Interviewer: A phenylalanine sits on a helix of our target, a STAS domain-containing protein from Chloroflexota, offering an aromatic surface to a binder.

The target sequence is: MSDSESSICLHPNGYIEVIFRGVVRSSRLAELIEEAQRLSEKYSSINVLIDGRNGATSRTARSFSTMMRMGRFPNVTQLIILTTDDPARIDAIRGPGVVTSILTSALGFRPIYTSDEAEARRLAAKK

The starting nanobody, numbered sequentially rather than by an antibody scheme, is: QVQLQESGGGLVQAGGSLRLSCAASGSTFNIFVMGWYRQAPGKQRELVAAITSDGYTVYANSVKGRFTISRDNAANTVYLQMNSLKPEDTAVYYCNVMQFVGPRRRQGYWGQGTQVTVSS

Structure prediction before any mutation:
């Protein structure tokens, strides 16, 4: 899958939904960050759901520096990351250090990880 | 406010080594990332290495295996050991520190920069 197929929208249930496809390179990451900022600025508080079952951010210095430079989300209160626990999809790009550090830097708190889609959507919709 | 004091730059022959230091002082609570960027003439500033408060490190591909970042959390000091230096490493090196100043607020600080020049 190409990271150009990654998407972001405001979900009808009142949260920002990000869907990662493939390895999201730093240029695509920057685009997704800008759109998340634009969507989130309309709200005093909003949650974000990242569907990472079929994609993730690259674990490069460039992606880290992009998130550090651009990743300001003052109105995001909860970040939920929907993952896969399928062993056949084990990939180095989901290493906890880079992803955790980037997301912690962007949000100032730890994300919630789950492989349960219904739970992820329930958490994202929670006020 | 955080103040940064850099040291360790200079002129060195290719193949040589330098150690950069950056000490943070002032209101240094909740510093969660310390790192080094560099900027060569006519180029954009790029990340060289960063280290988180829990010890995770990130390196630019061009410096992996040659440079080592470390930090002393008690002293709020970050170090960059630069070995096997090449002329391409010539740049001004900037210390960068990121601090949580609220639950979802962060503040970055930059050093004045220190010149590293690698002669062939």

Designer: None of these binders has been made or tested; all structures and binding effects are predictions. The starting nanobody has no reliably modelled placement on the target.

Interviewer: What's the likely effect of arginine in place of Phe32 in CDR1, with glycine in place of Phe100 in CDR3?

Designer: Likely a large gain in binding, making this the incumbent, our best design so far. A defined complex appears, with Arg32 against target Ala106. Gly100 makes no steady contact, but either change could be responsible.

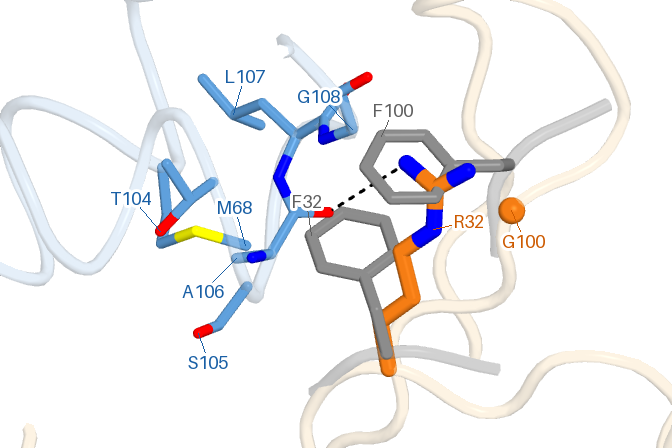
Arg32 and Gly100 with target Met68 and Ala106; old side chains are gray, new ones orange and target residues blue. Throughout, dashed lines are the polar contacts of just the one model drawn; the description keeps to bonds found in a majority of the models.

Interviewer: With leucine in place of Arg104 in CDR3, is the variant tighter or looser than the incumbent?

Designer: Looser, by prediction. Both side chains rest on target Phe109, so the contacts don't explain the loss.

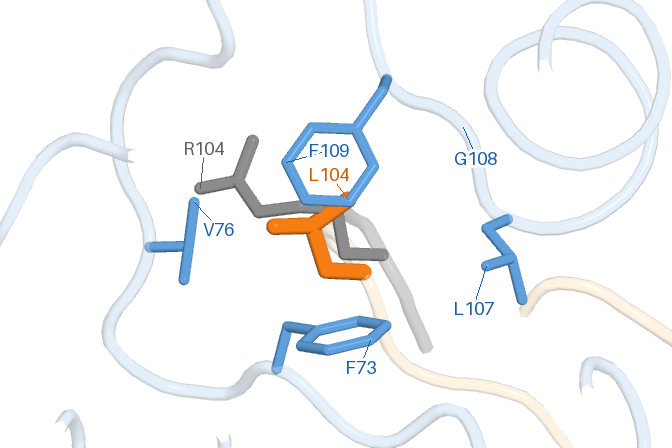
Leucine in place of Arg104, with target Phe73 and Phe109.

Interviewer: Tyrosine in place of Arg32: good or bad for binding?

Designer: Bad; predicted binding drops. Tyrosine lies on target Ser105 instead of Ala106. Hydrogen bonds appear elsewhere, but binder Val33 and Thr52 lose their packing on those two helix residues, which may matter more.

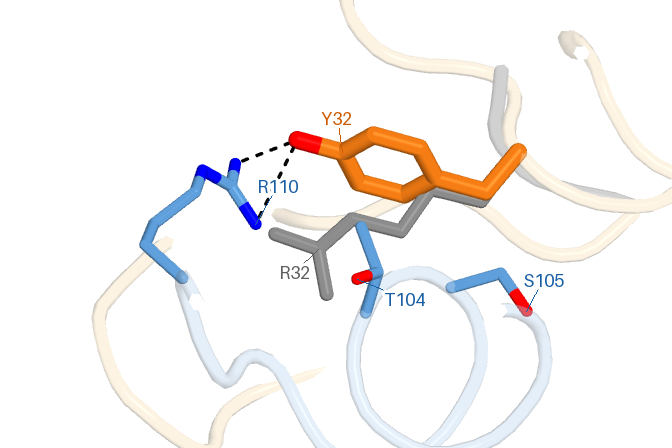
Tyrosine in place of Arg32, with target Ser105, the old binder overlaid on the new pose.

Interviewer: What consequence does asparagine in place of Arg104 have?

Designer: Computed binding becomes much weaker, with no dependable placement. A short polar side chain may be unable to replace arginine's packing on target Phe109.

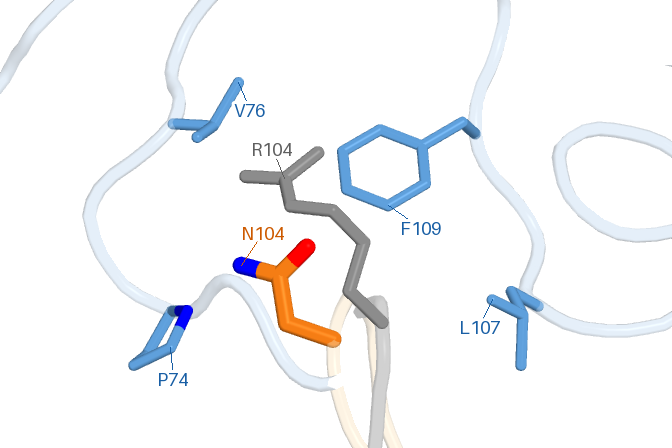
Asparagine in place of Arg104, overlaid on the earlier pose, with target Phe109.

Interviewer: Rank arginine in place of Tyr56, in CDR2, against the incumbent.

Designer: The incumbent is predicted to bind far more strongly. Tyr56 lies against target Ser101, and the variant has no convincing fit. That helix surface may suit a flat ring better than a flexible, charged chain.

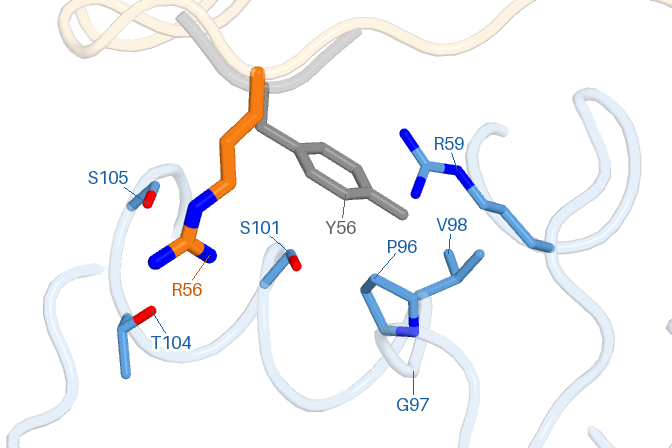
Arginine in place of Tyr56, overlaid on the earlier pose, with target Arg59 and Ser101.

Interviewer: Tell me whether alanine in place of Val58, also in CDR2, gains or loses affinity.

Designer: It loses much of its predicted affinity, and the complex becomes uncertain. Valine nestles against target Ala61 and Phe64, the helix phenylalanine. Alanine is probably too small to cover that hydrophobic patch.

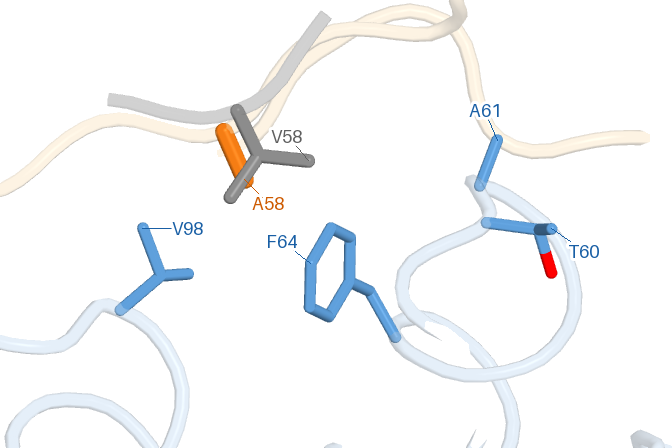
Alanine in place of Val58, with target Ala61 and Phe64.

Interviewer: What's the likely effect of glycine in place of Arg104, with valine in place of Arg105?

Designer: Likely a gain, and both carry forward. Position 104 trades packing on target Phe109 for a backbone-to-backbone hydrogen bond with target Phe73. Val105 meets target Pro74, whereas Arg105 has no steady partner. Binder Tyr37 reaches target Ser65, and binder Arg106 bonds to target Met67's backbone and escapes the like charge of target Arg72. The credit can't be divided between the changes.

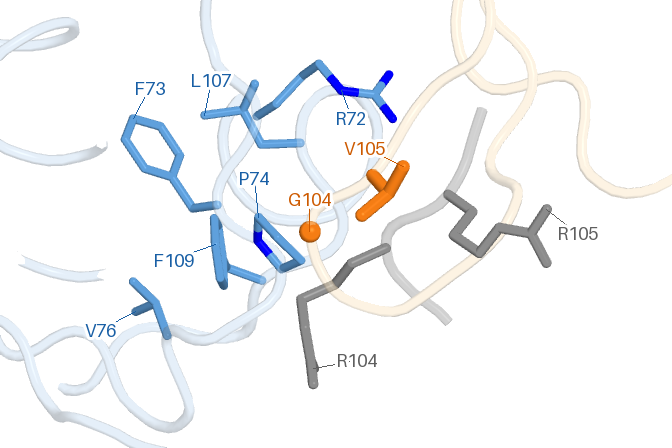
Gly104 and Val105 replacing arginines, with target Arg72, Phe73 and Pro74.

Interviewer: Tighter or looser with aspartate in place of Gly104 and serine in place of Arg106?

Designer: Far looser in the prediction, with no trustworthy placement. Gly104's bond is at stake, as are Arg106's bonds to the backbone of target Met67, Met68 and Gly71. Either change could do the damage.

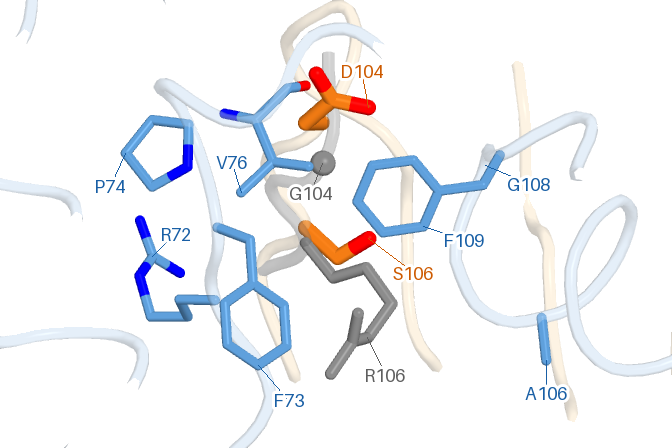
The Asp104 and Ser106 changes, overlaid on the earlier pose, with target Arg72 and Phe73.

Interviewer: Asparagine in place of Arg32, with lysine in place of Pro103 in CDR3: good or bad?

Designer: Bad; expected affinity falls. Asn32 keeps the packing on target Ser105 and Ala106 and adds a bond to Ser105's backbone. Lysine, like proline, only grazes target Phe73 and Pro74. However, the binder's framework residues Tyr37 and Leu47 come off target Ser65, a possible cause.

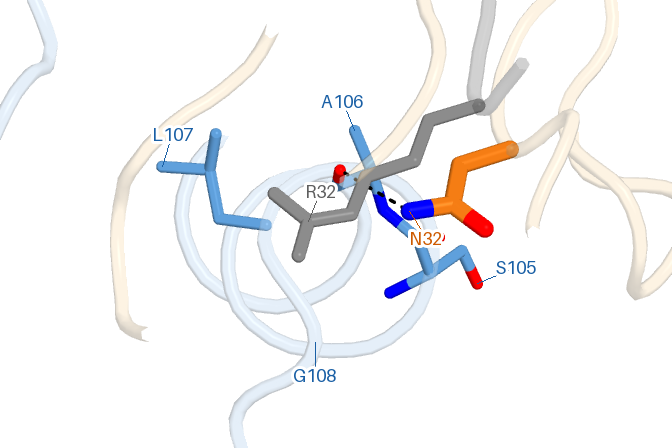
Asparagine in place of Arg32, with target Ser105 and Ala106.

Interviewer: What follows from leucine in place of Asp54 and asparagine in place of Tyr56, both in CDR2?

Designer: Modelled binding becomes much weaker, and no clear complex emerges. In the incumbent, Asp54 hydrogen-bonds to target Ser101 and Ser105, which leucine's side chain cannot do. Tyr56 covers target Val98 and Ile102, where asparagine offers little hydrophobic surface. Both losses may contribute.

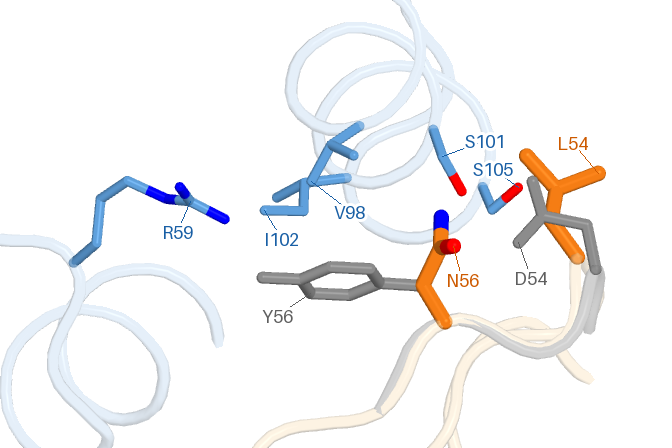
The Leu54 and Asn56 changes, overlaid on the earlier pose, with target Val98, Ser101 and Ser105.

Interviewer: Which binds more strongly, the incumbent or a variant with leucine in place of Val33, in CDR1, and asparagine in place of Val58?

Designer: The incumbent, by a wide predicted margin; the variant can't be placed reliably. Both valines touch target Phe64. Leucine might crowd the ring, or asparagine might bury a polar group beside it.

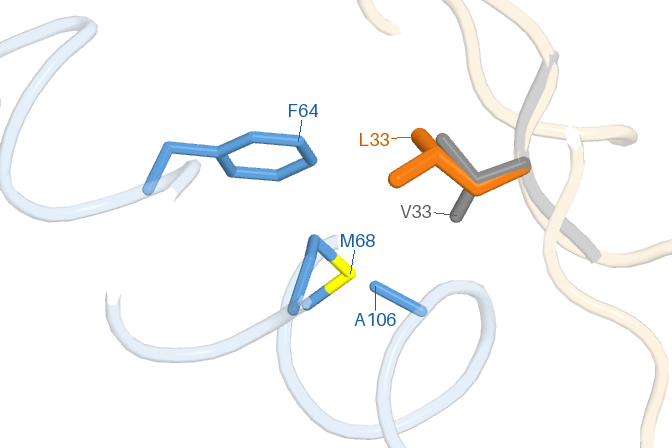
Leucine in place of Val33, overlaid on the earlier pose, with target Phe64, Met68 and Ala106.

Interviewer: Does tyrosine in place of Pro103, with aspartate in place of Gly104, gain or lose affinity?

Designer: It is predicted to lose heavily, leaving no settled arrangement. Pro103 only brushes the target, but may shape the loop for Gly104's bond to target Phe73. Aspartate again comes with a second change, so its own effect is unknown.

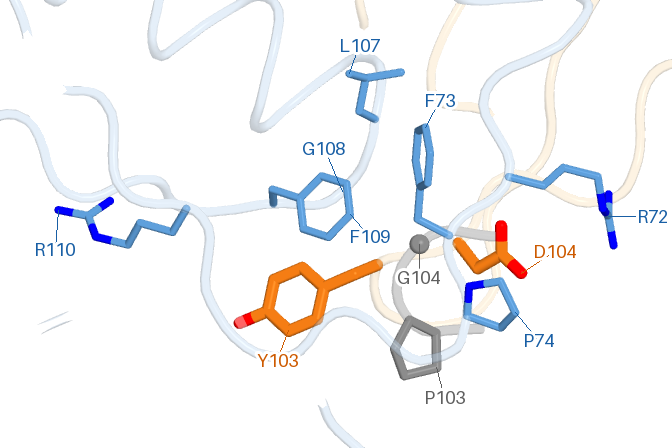
The Tyr103 and Asp104 changes, overlaid on the earlier pose, with target Phe73 and Pro74.

Interviewer: What's the likely effect of phenylalanine in place of Pro103 and tyrosine in place of Gly104?

Designer: Likely a large loss, again without a credible complex. Two bulky rings could keep the loop's backbone from reaching target Phe73.

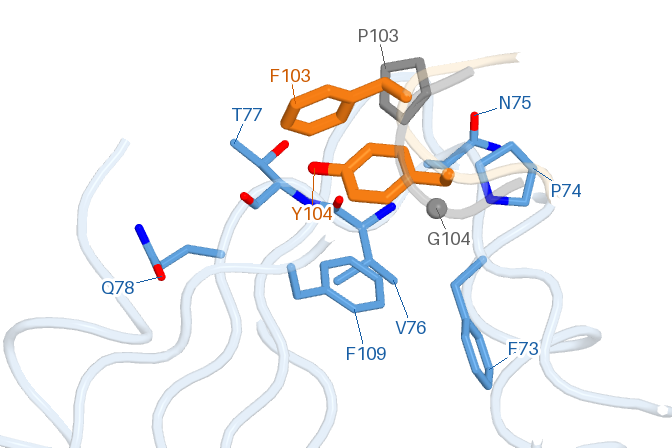
The Phe103 and Tyr104 changes, overlaid on the earlier pose, with target Phe73 and Phe109.

Interviewer: And tyrosine in place of Gly104 alone: tighter or looser?

Designer: Far looser, as computed; this change alone makes the placement uncertain. Arginine fits here in an earlier incumbent, so size isn't everything, but the present loop, bonded to target Phe73, may need glycine's compactness or backbone freedom.

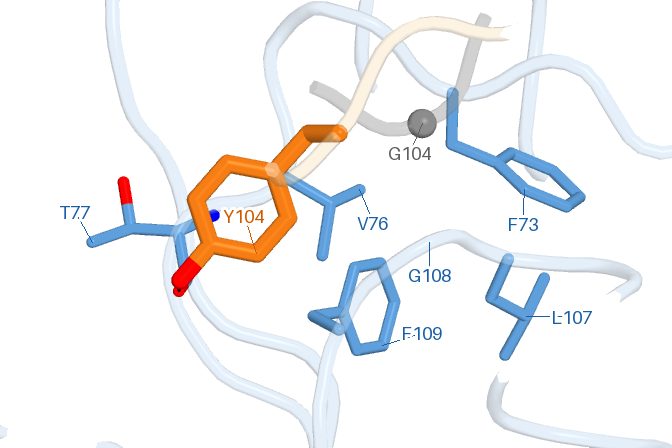
Tyrosine in place of Gly104, with target Phe73, Val76 and Phe109.

Interviewer: Phenylalanine back in place of Arg32: good or bad?

Designer: Bad; predicted binding drops. The ring keeps target Ser105, but both it and binder Val33 lose target Ala106, and the framework leaves target Ser65. As with tyrosine, a ring here seems to shift how the binder sits.

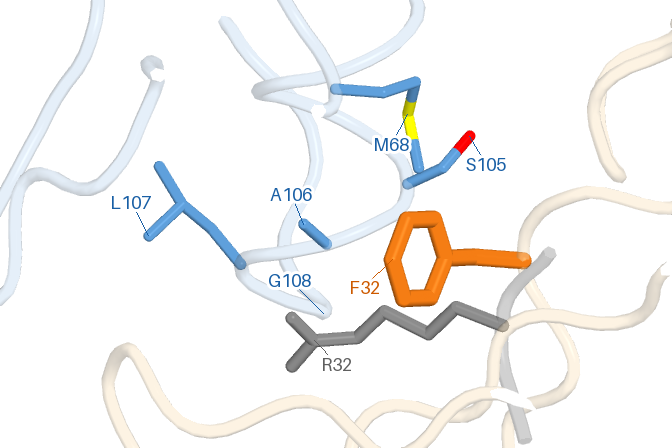
Phenylalanine in place of Arg32, with target Met68, Ser105 and Ala106.

Interviewer: What consequence does asparagine in place of Arg106 have?

Designer: Predicted binding becomes stronger, giving a new incumbent. Arginine's contacts around target Met68 give way to a hydrogen bond with target Ala106's backbone. Binder Arg32 gains target Leu107 and binder Val105 gains target Arg72, though Tyr56 leaves target Val98. The shorter, neutral side chain may let the loop seat better.

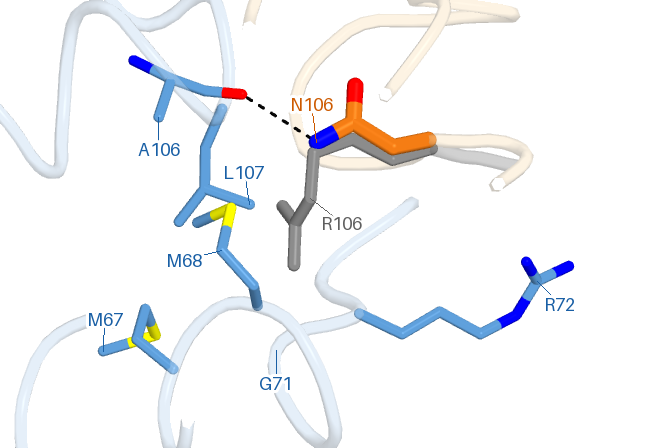
Asparagine in place of Arg106, with target Met68, Arg72 and Ala106.

Interviewer: Rank arginine in place of Gly102, in CDR3, against that incumbent.

Designer: The variant is predicted to bind more strongly and takes over. Glycine hardly reaches target Leu107, while arginine sits near target Arg72, a like-charge pairing that doesn't explain a gain. The benefit may be indirect: binder Tyr56 now meets target Phe64, and binder Pro103 meets target Phe109.

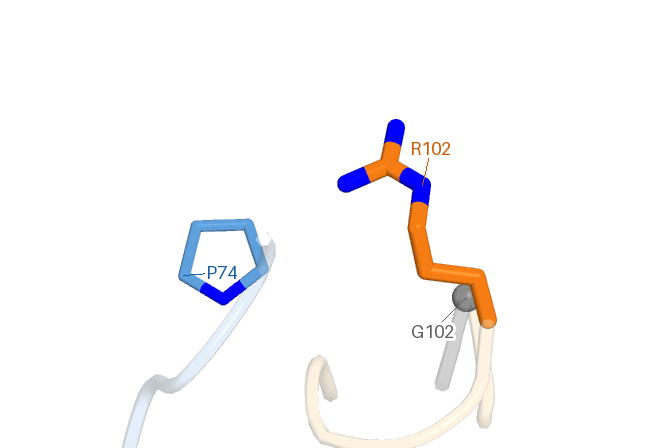
Arginine in place of Gly102, with target Pro74.

Interviewer: Does alanine in place of Asp54, with phenylalanine in place of Pro103, gain or lose affinity?

Designer: It loses a great deal of computed affinity and has no dependable fit. Alanine can't make Asp54's hydrogen bond to target Ser105, and phenylalanine may disturb the loop where proline meets target Phe109. Neither change is isolated.

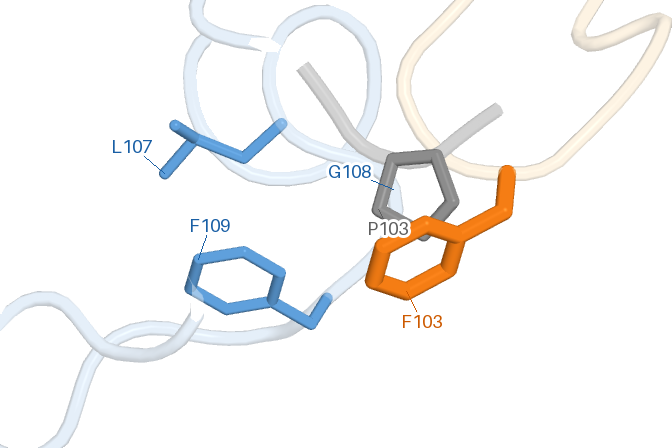
Phenylalanine in place of Pro103, with target Leu107, Gly108 and Phe109.

Interviewer: Which design comes out best overall?

Designer: The one carrying Arg32, Gly100, Arg102, Gly104, Val105 and Asn106, which is predicted to bind far better than the start.

Its sequence is: QVQLQESGGGLVQAGGSLRLSCAASGSTFNIRVMGWYRQAPGKQRELVAAITSDGYTVYANSVKGRFTISRDNAANTVYLQMNSLKPEDTAVYYCNVMQGVRPGVNQGYWGQGTQVTVSS

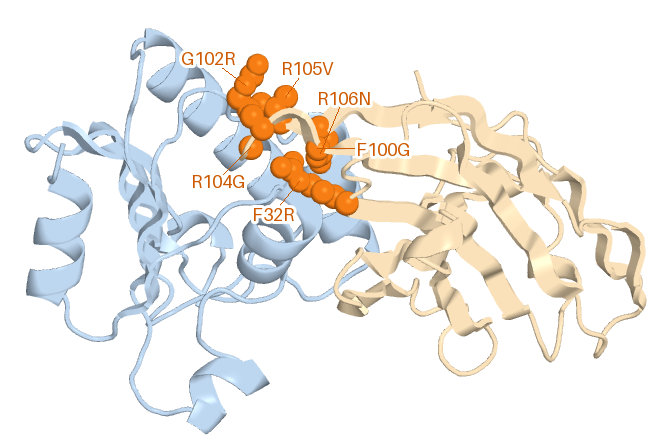
The whole final complex, with the target pale blue, the binder pale orange and side chains that differ from the start as orange spheres.

Interviewer: So what does this target want from a binder?

Designer: The predictions favor hydrophobic cover around target Phe64, supplied by binder Val33, Leu47, Ala50, Tyr56 and Val58, with Tyr37 on target Ser65 and Met98 on target Met68. Along the helix carrying target Ser105, they favor arginine at binder position 32, against target Ala106 and Leu107, and probably a hydrogen-bond acceptor such as Asp54.

In CDR3, they favor a loop that bonds to the target's backbone, Gly104 to Phe73 and Leu107, and Asn106 to Ala106. Nonpolar Pro103 and Val105 rest on target Phe109 and Pro74 respectively, and arginine is preferred to glycine at 102.

They argue against aromatic rings at binder position 32, arginine at 56, shrinking Val58, and replacing Gly104 in this loop. Changes at 33, 54 and 103 also look risky, though that evidence comes only from paired changes.